Student: Which surface of the target, a Fic family protein from Pseudomonadota, does this antibody Fv cover?

Target: MREAGDTDQVSDQVKMLLEAIGNSELSGSELMNALGFSHRPTFRANYLNPAMESGWLDRTQPGSPRSPTQRYRLSEKARIWLQTRNEA

Starting heavy (HC) and light (LC) chains: VH: QVQLVESGGGVVQPGRSLRLSCAASGFDFRKQAIHWVRQAPGKGLEWVALIGAVPSHKYYADSVKGRFTISRDNSKNTVYLQVNTLRAEDTALYYCARLAPYTEYQDSIGFEYWGQGTLVTVSS VL: QSVLTQPPSVSAAPGQMVTISCSGSSSNIGRYGVSWYQHLPGTAPKLLIYDNNKRLSGIPDRFSGSKSGTSVTLGITGLQTGDEADYYCGTQDLSIPLHVFGGGTKLTVL

Predicted complex (target, then binder):
């Protein structure tokens, strides 16, 4: 039995972000374009910020959180989760 | 220039199927979600479906769930809408559409790019 | 039935002004930015206004938008015969990327 089962659960919202980013780095705008969202504040509040707060995404410029060139990539936790799913 | 070109419409009997296509050019198709919007005769615009840049990311309007399937082929820059079990109320001009690109000063965007539409007529 | 409610038609003479309303709810207009589209016969819809009140580049300033609570309004001044068209409001609904449109308003320029 694995405690990892409980910690491996991801919301559909997080899955969507992880799949869209993959092995890439995307800006918030690129994510919205890829996913078909039309409203930035709610995308950030409901998808992007929660994923970062839960450790699924990393900023490429962590010292400049509001940088207009900010991009997001999968955290180590997220990469492992995605690889494990794809190999199963 | 961004272009979207629909095709595959036609006249069909109820219960039959069609595959609509949306050929895209002038942008990086692999990075963009594409939507379908339809307009029945004498009616308004109705959003139908979207497919994200990742093909598994799909959403449908309740009116078409279980009957329509959206897909994409990135090697052909084309989105498909498989319209199955067609009903009279599915008679419409079907557009594909794409949202305007975001800028750093926009909180919200709308559909800036549309095709010319392809007509589906369901009649017995 | 449209999720967003618009009057079926409006009319006015050339040079006059009209407004077109669009009413929704807290799950759409009350939460998201609204866009307005012009749909001329035989053409694709054309985006006029986005984010409630911002004109797309190239749209004349006689087109304007405003929002109050769960309702938005499109204003068109200095009416021209070429403005005769159907007009739609549209926005996202709920937190997933579902989109909804109003039922449309036919503008007749008499």
């Amino acid at each position: 039995m694995r405690e990892a089962g409980d910690t491996d659960q991801v919301s559909d919202q997080v899955k969507m972000l992880l799949e869209a980013i993959g092995n890439s780095e995307l800006s918030g705008s690129e994510l919205m374009n890829a996913l078909g969202f039309s409203h930035r504040p709610t995308f950030r509040a409901n998808y992007l910020n929660p994923a970062m707060e839960s450790g699924w995404l990393d900023r490429t410029q962590p010292g400049s959180p509001r940088s207009p060139t900010q991009r997001y990539r999968l955290s180590e936790k997220a990469r492992i989760w995605l690889q494990t799913r794809n190999e199963a | 220039q961004v272009q979207l070109v629909e095709s595959g419409g036609g006249v069909v009997q109820p219960g039959r199927s069609l595959r609509l296509s949306c050929a895209a050019s002038g942008f990086d198709f692999r990075k963009q979600a594409i939507h379908w919007v339809r307009q029945a005769p004498g009616k308004g615009l109705e959003w139908v479906a979207l497919i994200g840049a990742v093909p598994s990311h799909k959403y449908y309007a309740d009116s078409v769930k279980g009957r329509f399937t959206i897909s994409r082929d990135n090697s052909k820059n084309t989105v498909y809408l498989q319209v199955n079990t067609l009903r009279a109320e599915d008679t419409a001009l079907y557009y594909c559409a794409r949202l305007a690109p975001y800028t750093e000063y926009q909180d919200s965007i709308g559909f800036e790019y549309w095709g010319q539409g392809t007509l589906v007529t369901v009649s017995s | 039935q449209s999720v967003l409610t618009q009057p079926p038609s409006v009319s006015a003479a050339p040079g006059q002004m009209v407004t077109i309303s669009c009413s929704g709810s807290s799950s759409n207009i009350g939460r998201y930015g609204v866009s307005w589209y012009q749909h001329l016969p035989g053409t694709a819809p054309k985006l006029l206004i986005y984010d409630n009140n911002k004109r797309l580049s190239g749209i004349p300033d006689r087109f304007s938008g405003s929002k109050s609570g769960t309702s938005v309004t499109l204003g068109i001044t200095g009416l021209q015969t070429g403005d005769e068209a159907d007009y739609y409001c549209g926005t996202q609904d709920l937190s997933i990327p579902l989109h909804v449109f109003g039922g449309g308003t036919k503008l007749t320029v008499l």

Tutor: It covers the target's G36–H39 loop and the neighboring helices, which carry N33, R40 and T42. Numbering is sequential along each chain, and residues without HC or LC are the target's. All structures and outcomes are computed, not measured: changes in binding reflect how a structure prediction model rates each mutant's interface.

Student: What happens with HC P101K and LC Y32N?

Tutor: The mutant comes out ahead in the prediction, so both mutations carry forward. In CDR-L1, the smaller asparagine still rests against H39 and forms a hydrogen bond to T42, which tyrosine only leaned on. HC K101, in CDR-H3, just grazes N33, but HC Q32 and HC Y102 gain contacts there. Either mutation could be responsible.

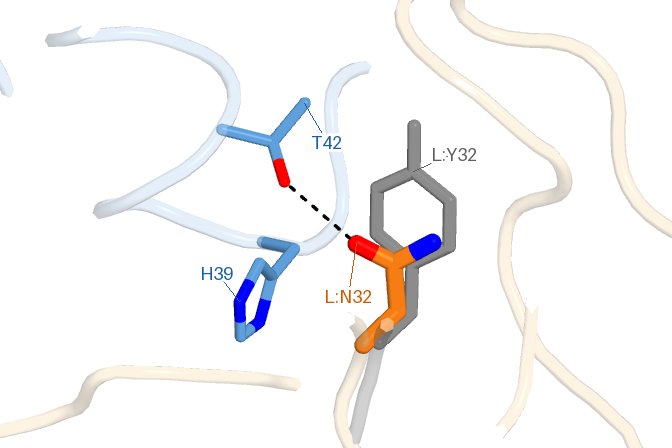
LC Y32N beside H39 and T42, with the old side chain gray, the new one orange and target residues blue. Throughout, dashed lines are the polar contacts of just the one model drawn; some don't hold up in repeat predictions, and the text doesn't count them.

Student: And HC Q106V with LC R31S?

Tutor: It comes out about level in the prediction, and neither is kept. Both positions hold their backbone hydrogen bonds, to R40 and H39 respectively, which may explain why different side chains serve.

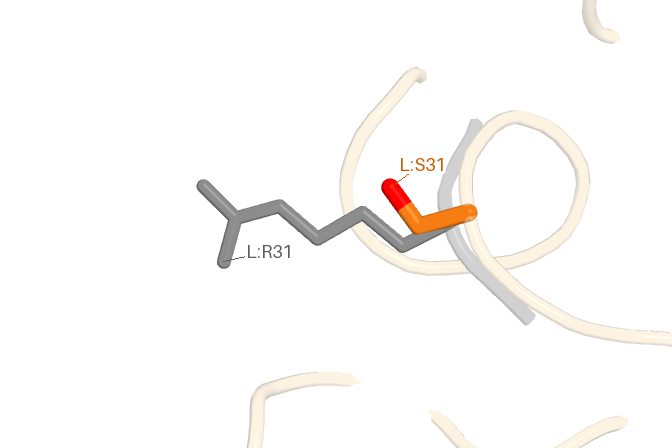
LC R31S, with no target residue near enough to be drawn.

Student: What about LC S95I and LC H99N, in CDR-L3?

Tutor: The prediction is about even, so both are dropped. Isoleucine keeps the backbone bond to Y47 but leaves N46, and asparagine loses histidine's bond to S38. New contacts from LC Q92 to the target loop may compensate.

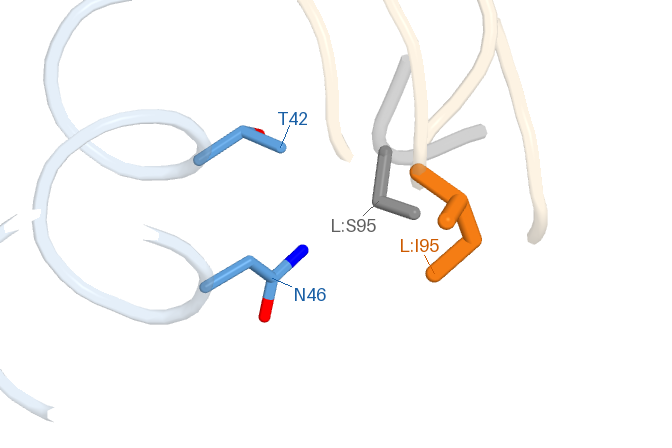
LC S95I near T42 and N46.

Student: How do HC Y102I and HC I109P fare?

Tutor: They come out behind in the prediction and are discarded. Isoleucine stays against S29 and M32 but loses tyrosine's reach to S38, H39 and R40. Proline, lacking an amide hydrogen, gives up the backbone bond from HC 109 to S38. This mutant alone cannot separate those losses.

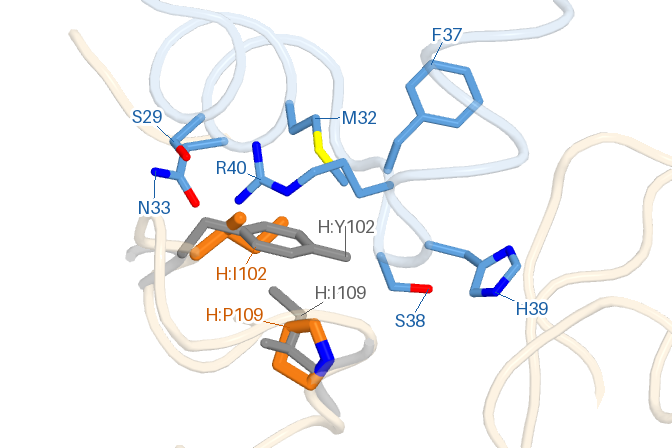
HC Y102I and HC I109P with S29, M32, N33 and F37–R40.

Student: What do HC Q106Y and LC Q92I do?

Tutor: This pair falls behind the best design so far in the prediction. HC Y106 retains the backbone bond to R40. LC Q92 bonded to both the backbone and side chain of S38, whereas nonpolar isoleucine merely sits against H39, a plausible cost.

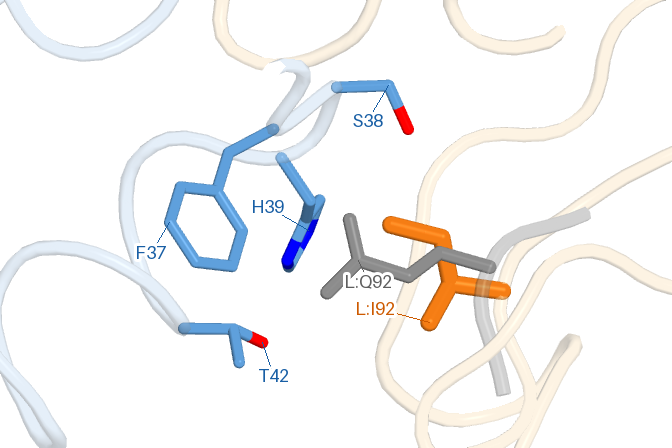
LC Q92I beside F37, S38, H39 and T42.

Student: And HC A100V with HC Y105H?

Tutor: The prediction puts it behind. Neither position had much target contact, so direct interactions don't explain this. Backbone bonds to H39 from HC D107 and LC G33 disappear, perhaps through a shift in CDR-H3.

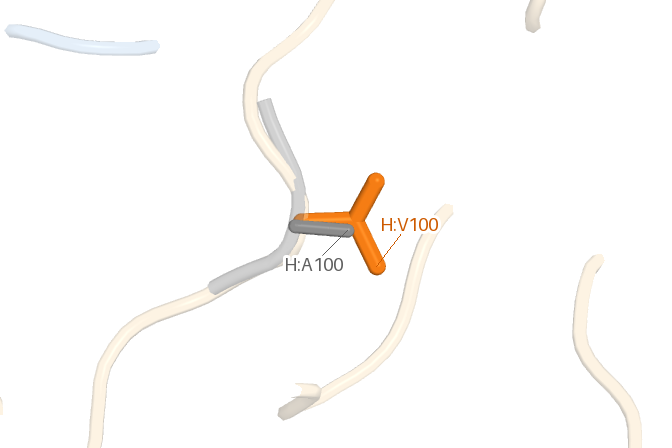
HC A100V, with no target residue close enough to show.

Student: What about HC A33T and LC N32G?

Tutor: That mutant comes out behind in the prediction. In CDR-H1, threonine preserves the backbone bond with N33 and adds bonds to the backbone of N33, A34 and G36. Glycine, however, loses the T42 bond and most contact with H39. That loss may outweigh the additions, or threonine may itself fit awkwardly.

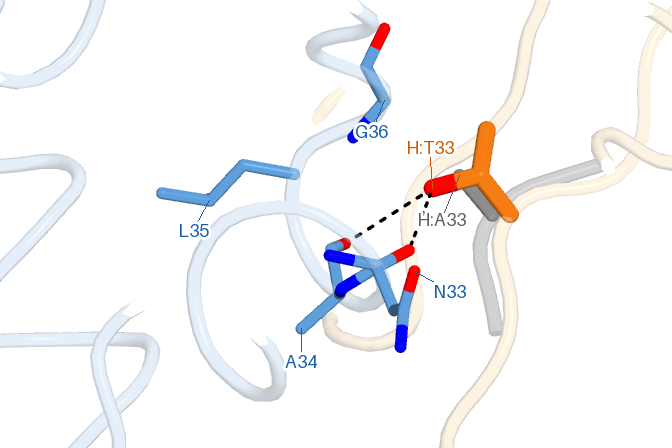
HC A33T alongside N33, A34, L35 and G36.

Student: How about HC V54Y and HC S108F?

Tutor: They land behind in the prediction. In CDR-H2, tyrosine covers E19 and A20 as valine did. Phenylalanine lies against S38 and H39 but has no hydroxyl to bond with the S38 backbone, so that exchange is the likelier cause.

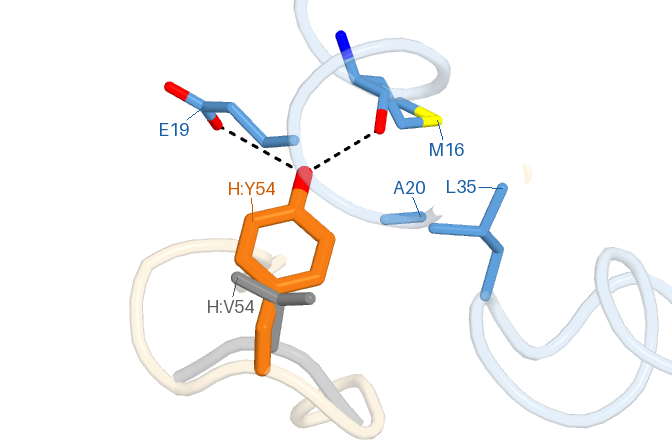
HC V54Y near M16, E19, A20 and L35.

Student: What happens with HC A33Y and LC L94V?

Tutor: The mutant comes out far behind in the prediction, and the model cannot place the antibody reliably, so no contacts can be read. LC L94 only brushed T42, while HC A33 lay backbone to backbone with N33. I suspect there is too little room for a ring there.

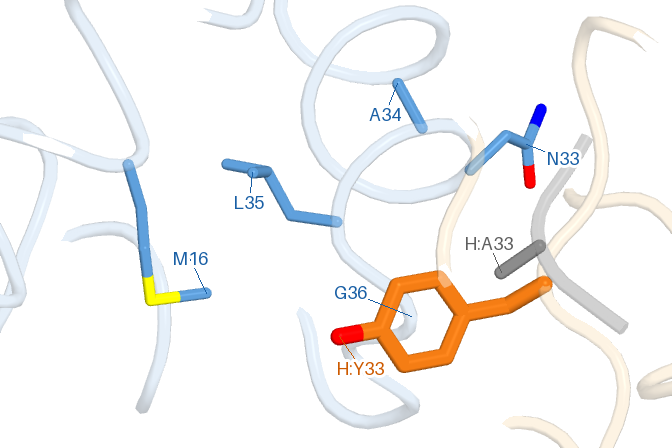
HC A33Y with M16 and N33–G36.

Student: And HC Q32F with HC Y102Q?

Tutor: This one comes out ahead in the prediction and becomes the best design so far. Phenylalanine takes over the contact with N33, and neighboring HC K31 gains a backbone bond with A34, perhaps because CDR-H1 seats better. Glutamine keeps the S29, M32 and N33 contacts while losing those with S38–R40, just as isoleucine did. That points toward HC I109P as the earlier problem, without proving it.

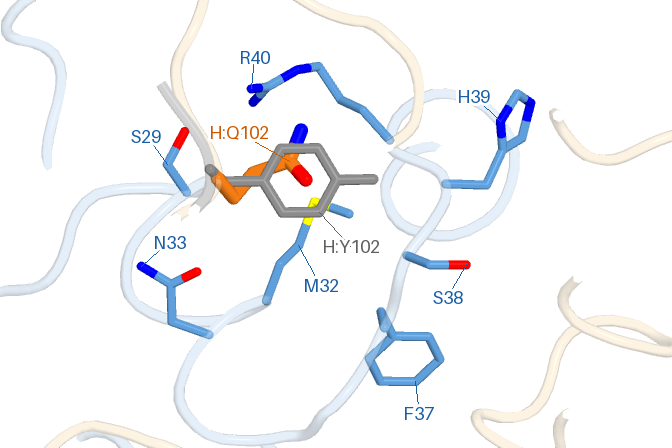
HC Y102Q with S29, M32, N33 and F37–R40.

Student: What about HC D107N, LC L94G and LC S95N?

Tutor: Together they move ahead in the prediction, and all three carry forward. HC N107 keeps the R40 backbone bond and P41 contact but loses the bond to H39. LC N95 engages N46 and Y47 as serine did, and LC G94 skims T42. Elsewhere, HC S108 settles against H39 and LC H99 against S38. A snugger fit may help, but the contacts single out no mutation.

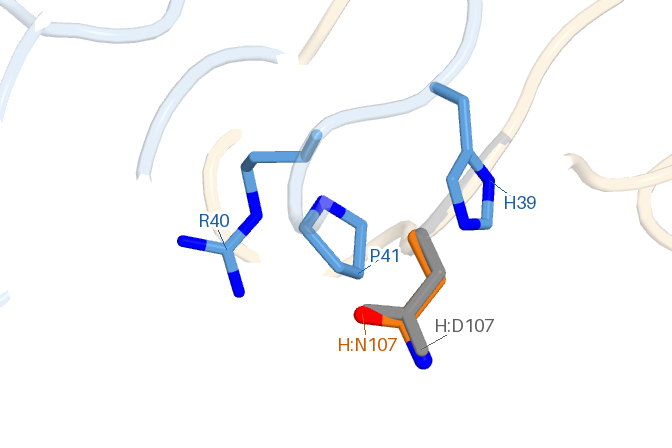
HC D107N beside H39, R40 and P41.

Student: How do HC T103N and HC Y105L compare?

Tutor: They come out roughly level in the prediction and are not kept. The backbone bond from HC 103 switches from S29 to R40, and leucine loses only tyrosine's faint contact with P68, so little appears gained or lost.

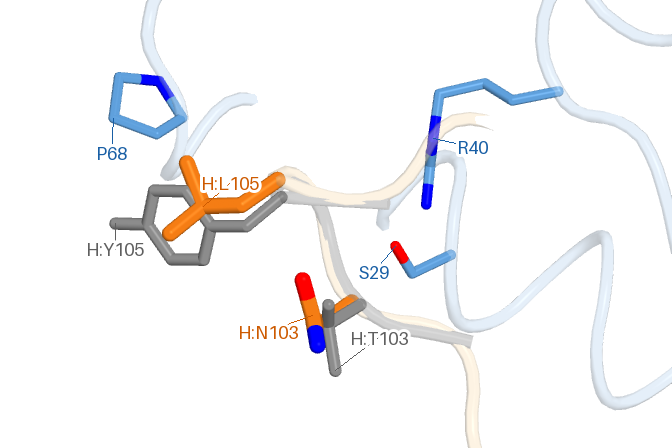
HC T103N and HC Y105L near S29, R40 and P68.

Student: And HC S108T with LC R31D?

Tutor: The prediction is essentially a tie, so the best design so far stays. Threonine bonds to H39 in place of the S38 backbone; unlike phenylalanine, it still offers a hydroxyl. LC D31 keeps the backbone bond to H39 despite the reversed charge.

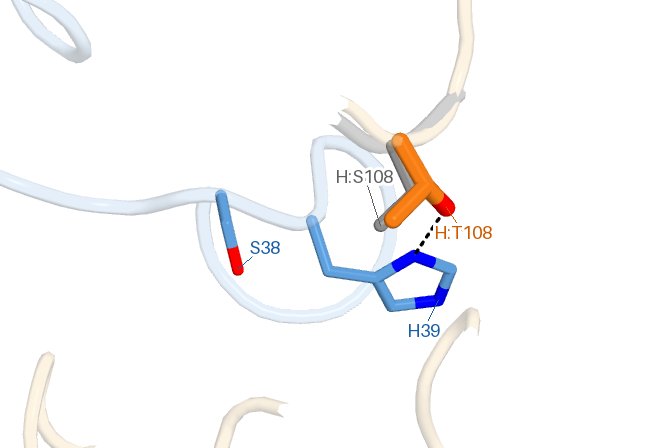
HC S108T next to S38 and H39.

Student: What do HC Q106D and LC I96L do?

Tutor: They come out about even in the prediction, and neither is retained. Aspartate loses the backbone bond to R40 and forms no salt bridge in return. Leucine, like isoleucine, only brushes F37 and Y47.

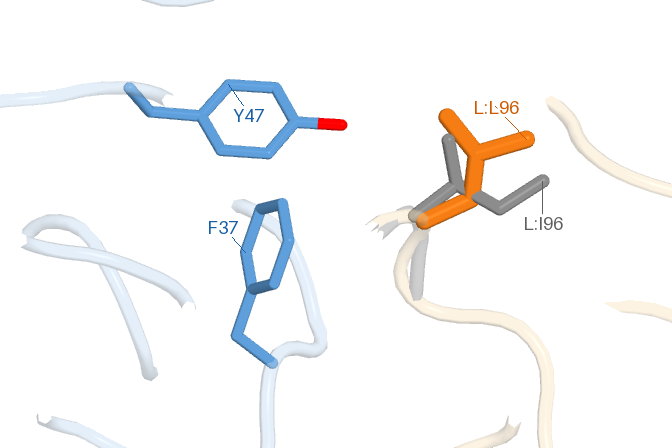
LC I96L near F37 and Y47.

Student: What about HC I109L and LC I96Y?

Tutor: The prediction has them about level, so they are set aside. Leucine has less contact with S38 but, unlike proline, preserves the backbone bond. Tyrosine reaches M16 and hydrogen bonds to D12, though contacts lost at L35 and N46 may offset that.

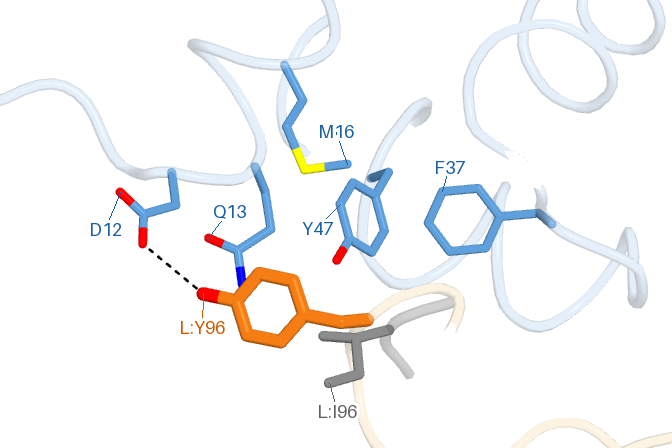
LC I96Y with D12, Q13, M16, F37 and Y47.

Student: And HC H35W, HC Y105D and LC G94S?

Tutor: This mutant is about level in the prediction and is not kept. Tryptophan presses closer to G36 than histidine did, aspartate leaves P68, and serine grazes T42 and N46. Contacts lost elsewhere, at L35, N46 and S38, may cancel any benefit.

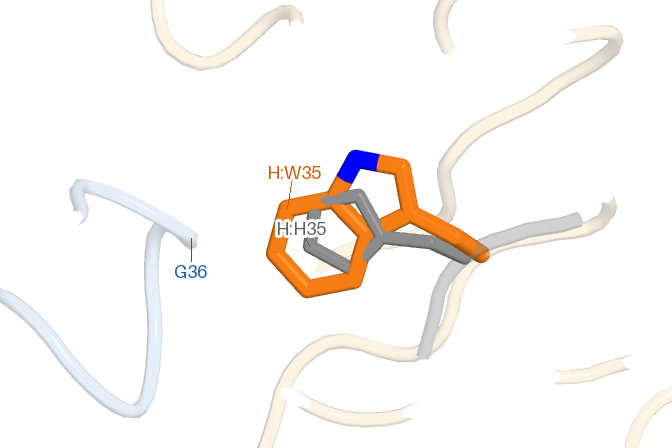
HC H35W beside G36.

Student: Which design is best overall?

Tutor: The one carrying HC Q32F, P101K, Y102Q and D107N with LC Y32N, L94G and S95N. It comes out far ahead of the start in the prediction, with a confidently modelled interface.

Its sequences: VH: QVQLVESGGGVVQPGRSLRLSCAASGFDFRKFAIHWVRQAPGKGLEWVALIGAVPSHKYYADSVKGRFTISRDNSKNTVYLQVNTLRAEDTALYYCARLAKQTEYQNSIGFEYWGQGTLVTVSS VL: QSVLTQPPSVSAAPGQMVTISCSGSSSNIGRNGVSWYQHLPGTAPKLLIYDNNKRLSGIPDRFSGSKSGTSVTLGITGLQTGDEADYYCGTQDGNIPLHVFGGGTKLTVL

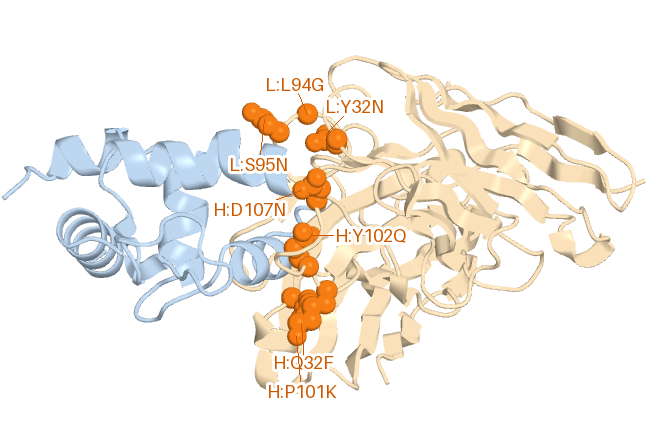
The final complex, with the target pale blue, the binder pale orange and side chains that differ from the start as orange spheres.

Student: So what does this target want from a binder?

Tutor: The predictions favor close hydrogen bonding along N33–T42, much of it through backbone atoms. At N33 and A34, they favor a small HC A33, with HC F32 beside it. Around S38 and H39, they favor polar LC Q92, a small hydroxyl side chain at HC 108, and isoleucine or leucine at HC 109. LC N32 suits H39 and T42, while LC N95 meets N46 and Y47. HC Q102 covers S29 and M32, and HC E104 forms a salt bridge with R40, though that residue is never varied.

They disfavor mutants with a ring at HC 33 or HC 108, proline at HC 109, isoleucine at LC 92 or glycine at LC 32, as well as the HC A100V and Y105H pair. Since mutations always come in groups, these preferences remain inferences.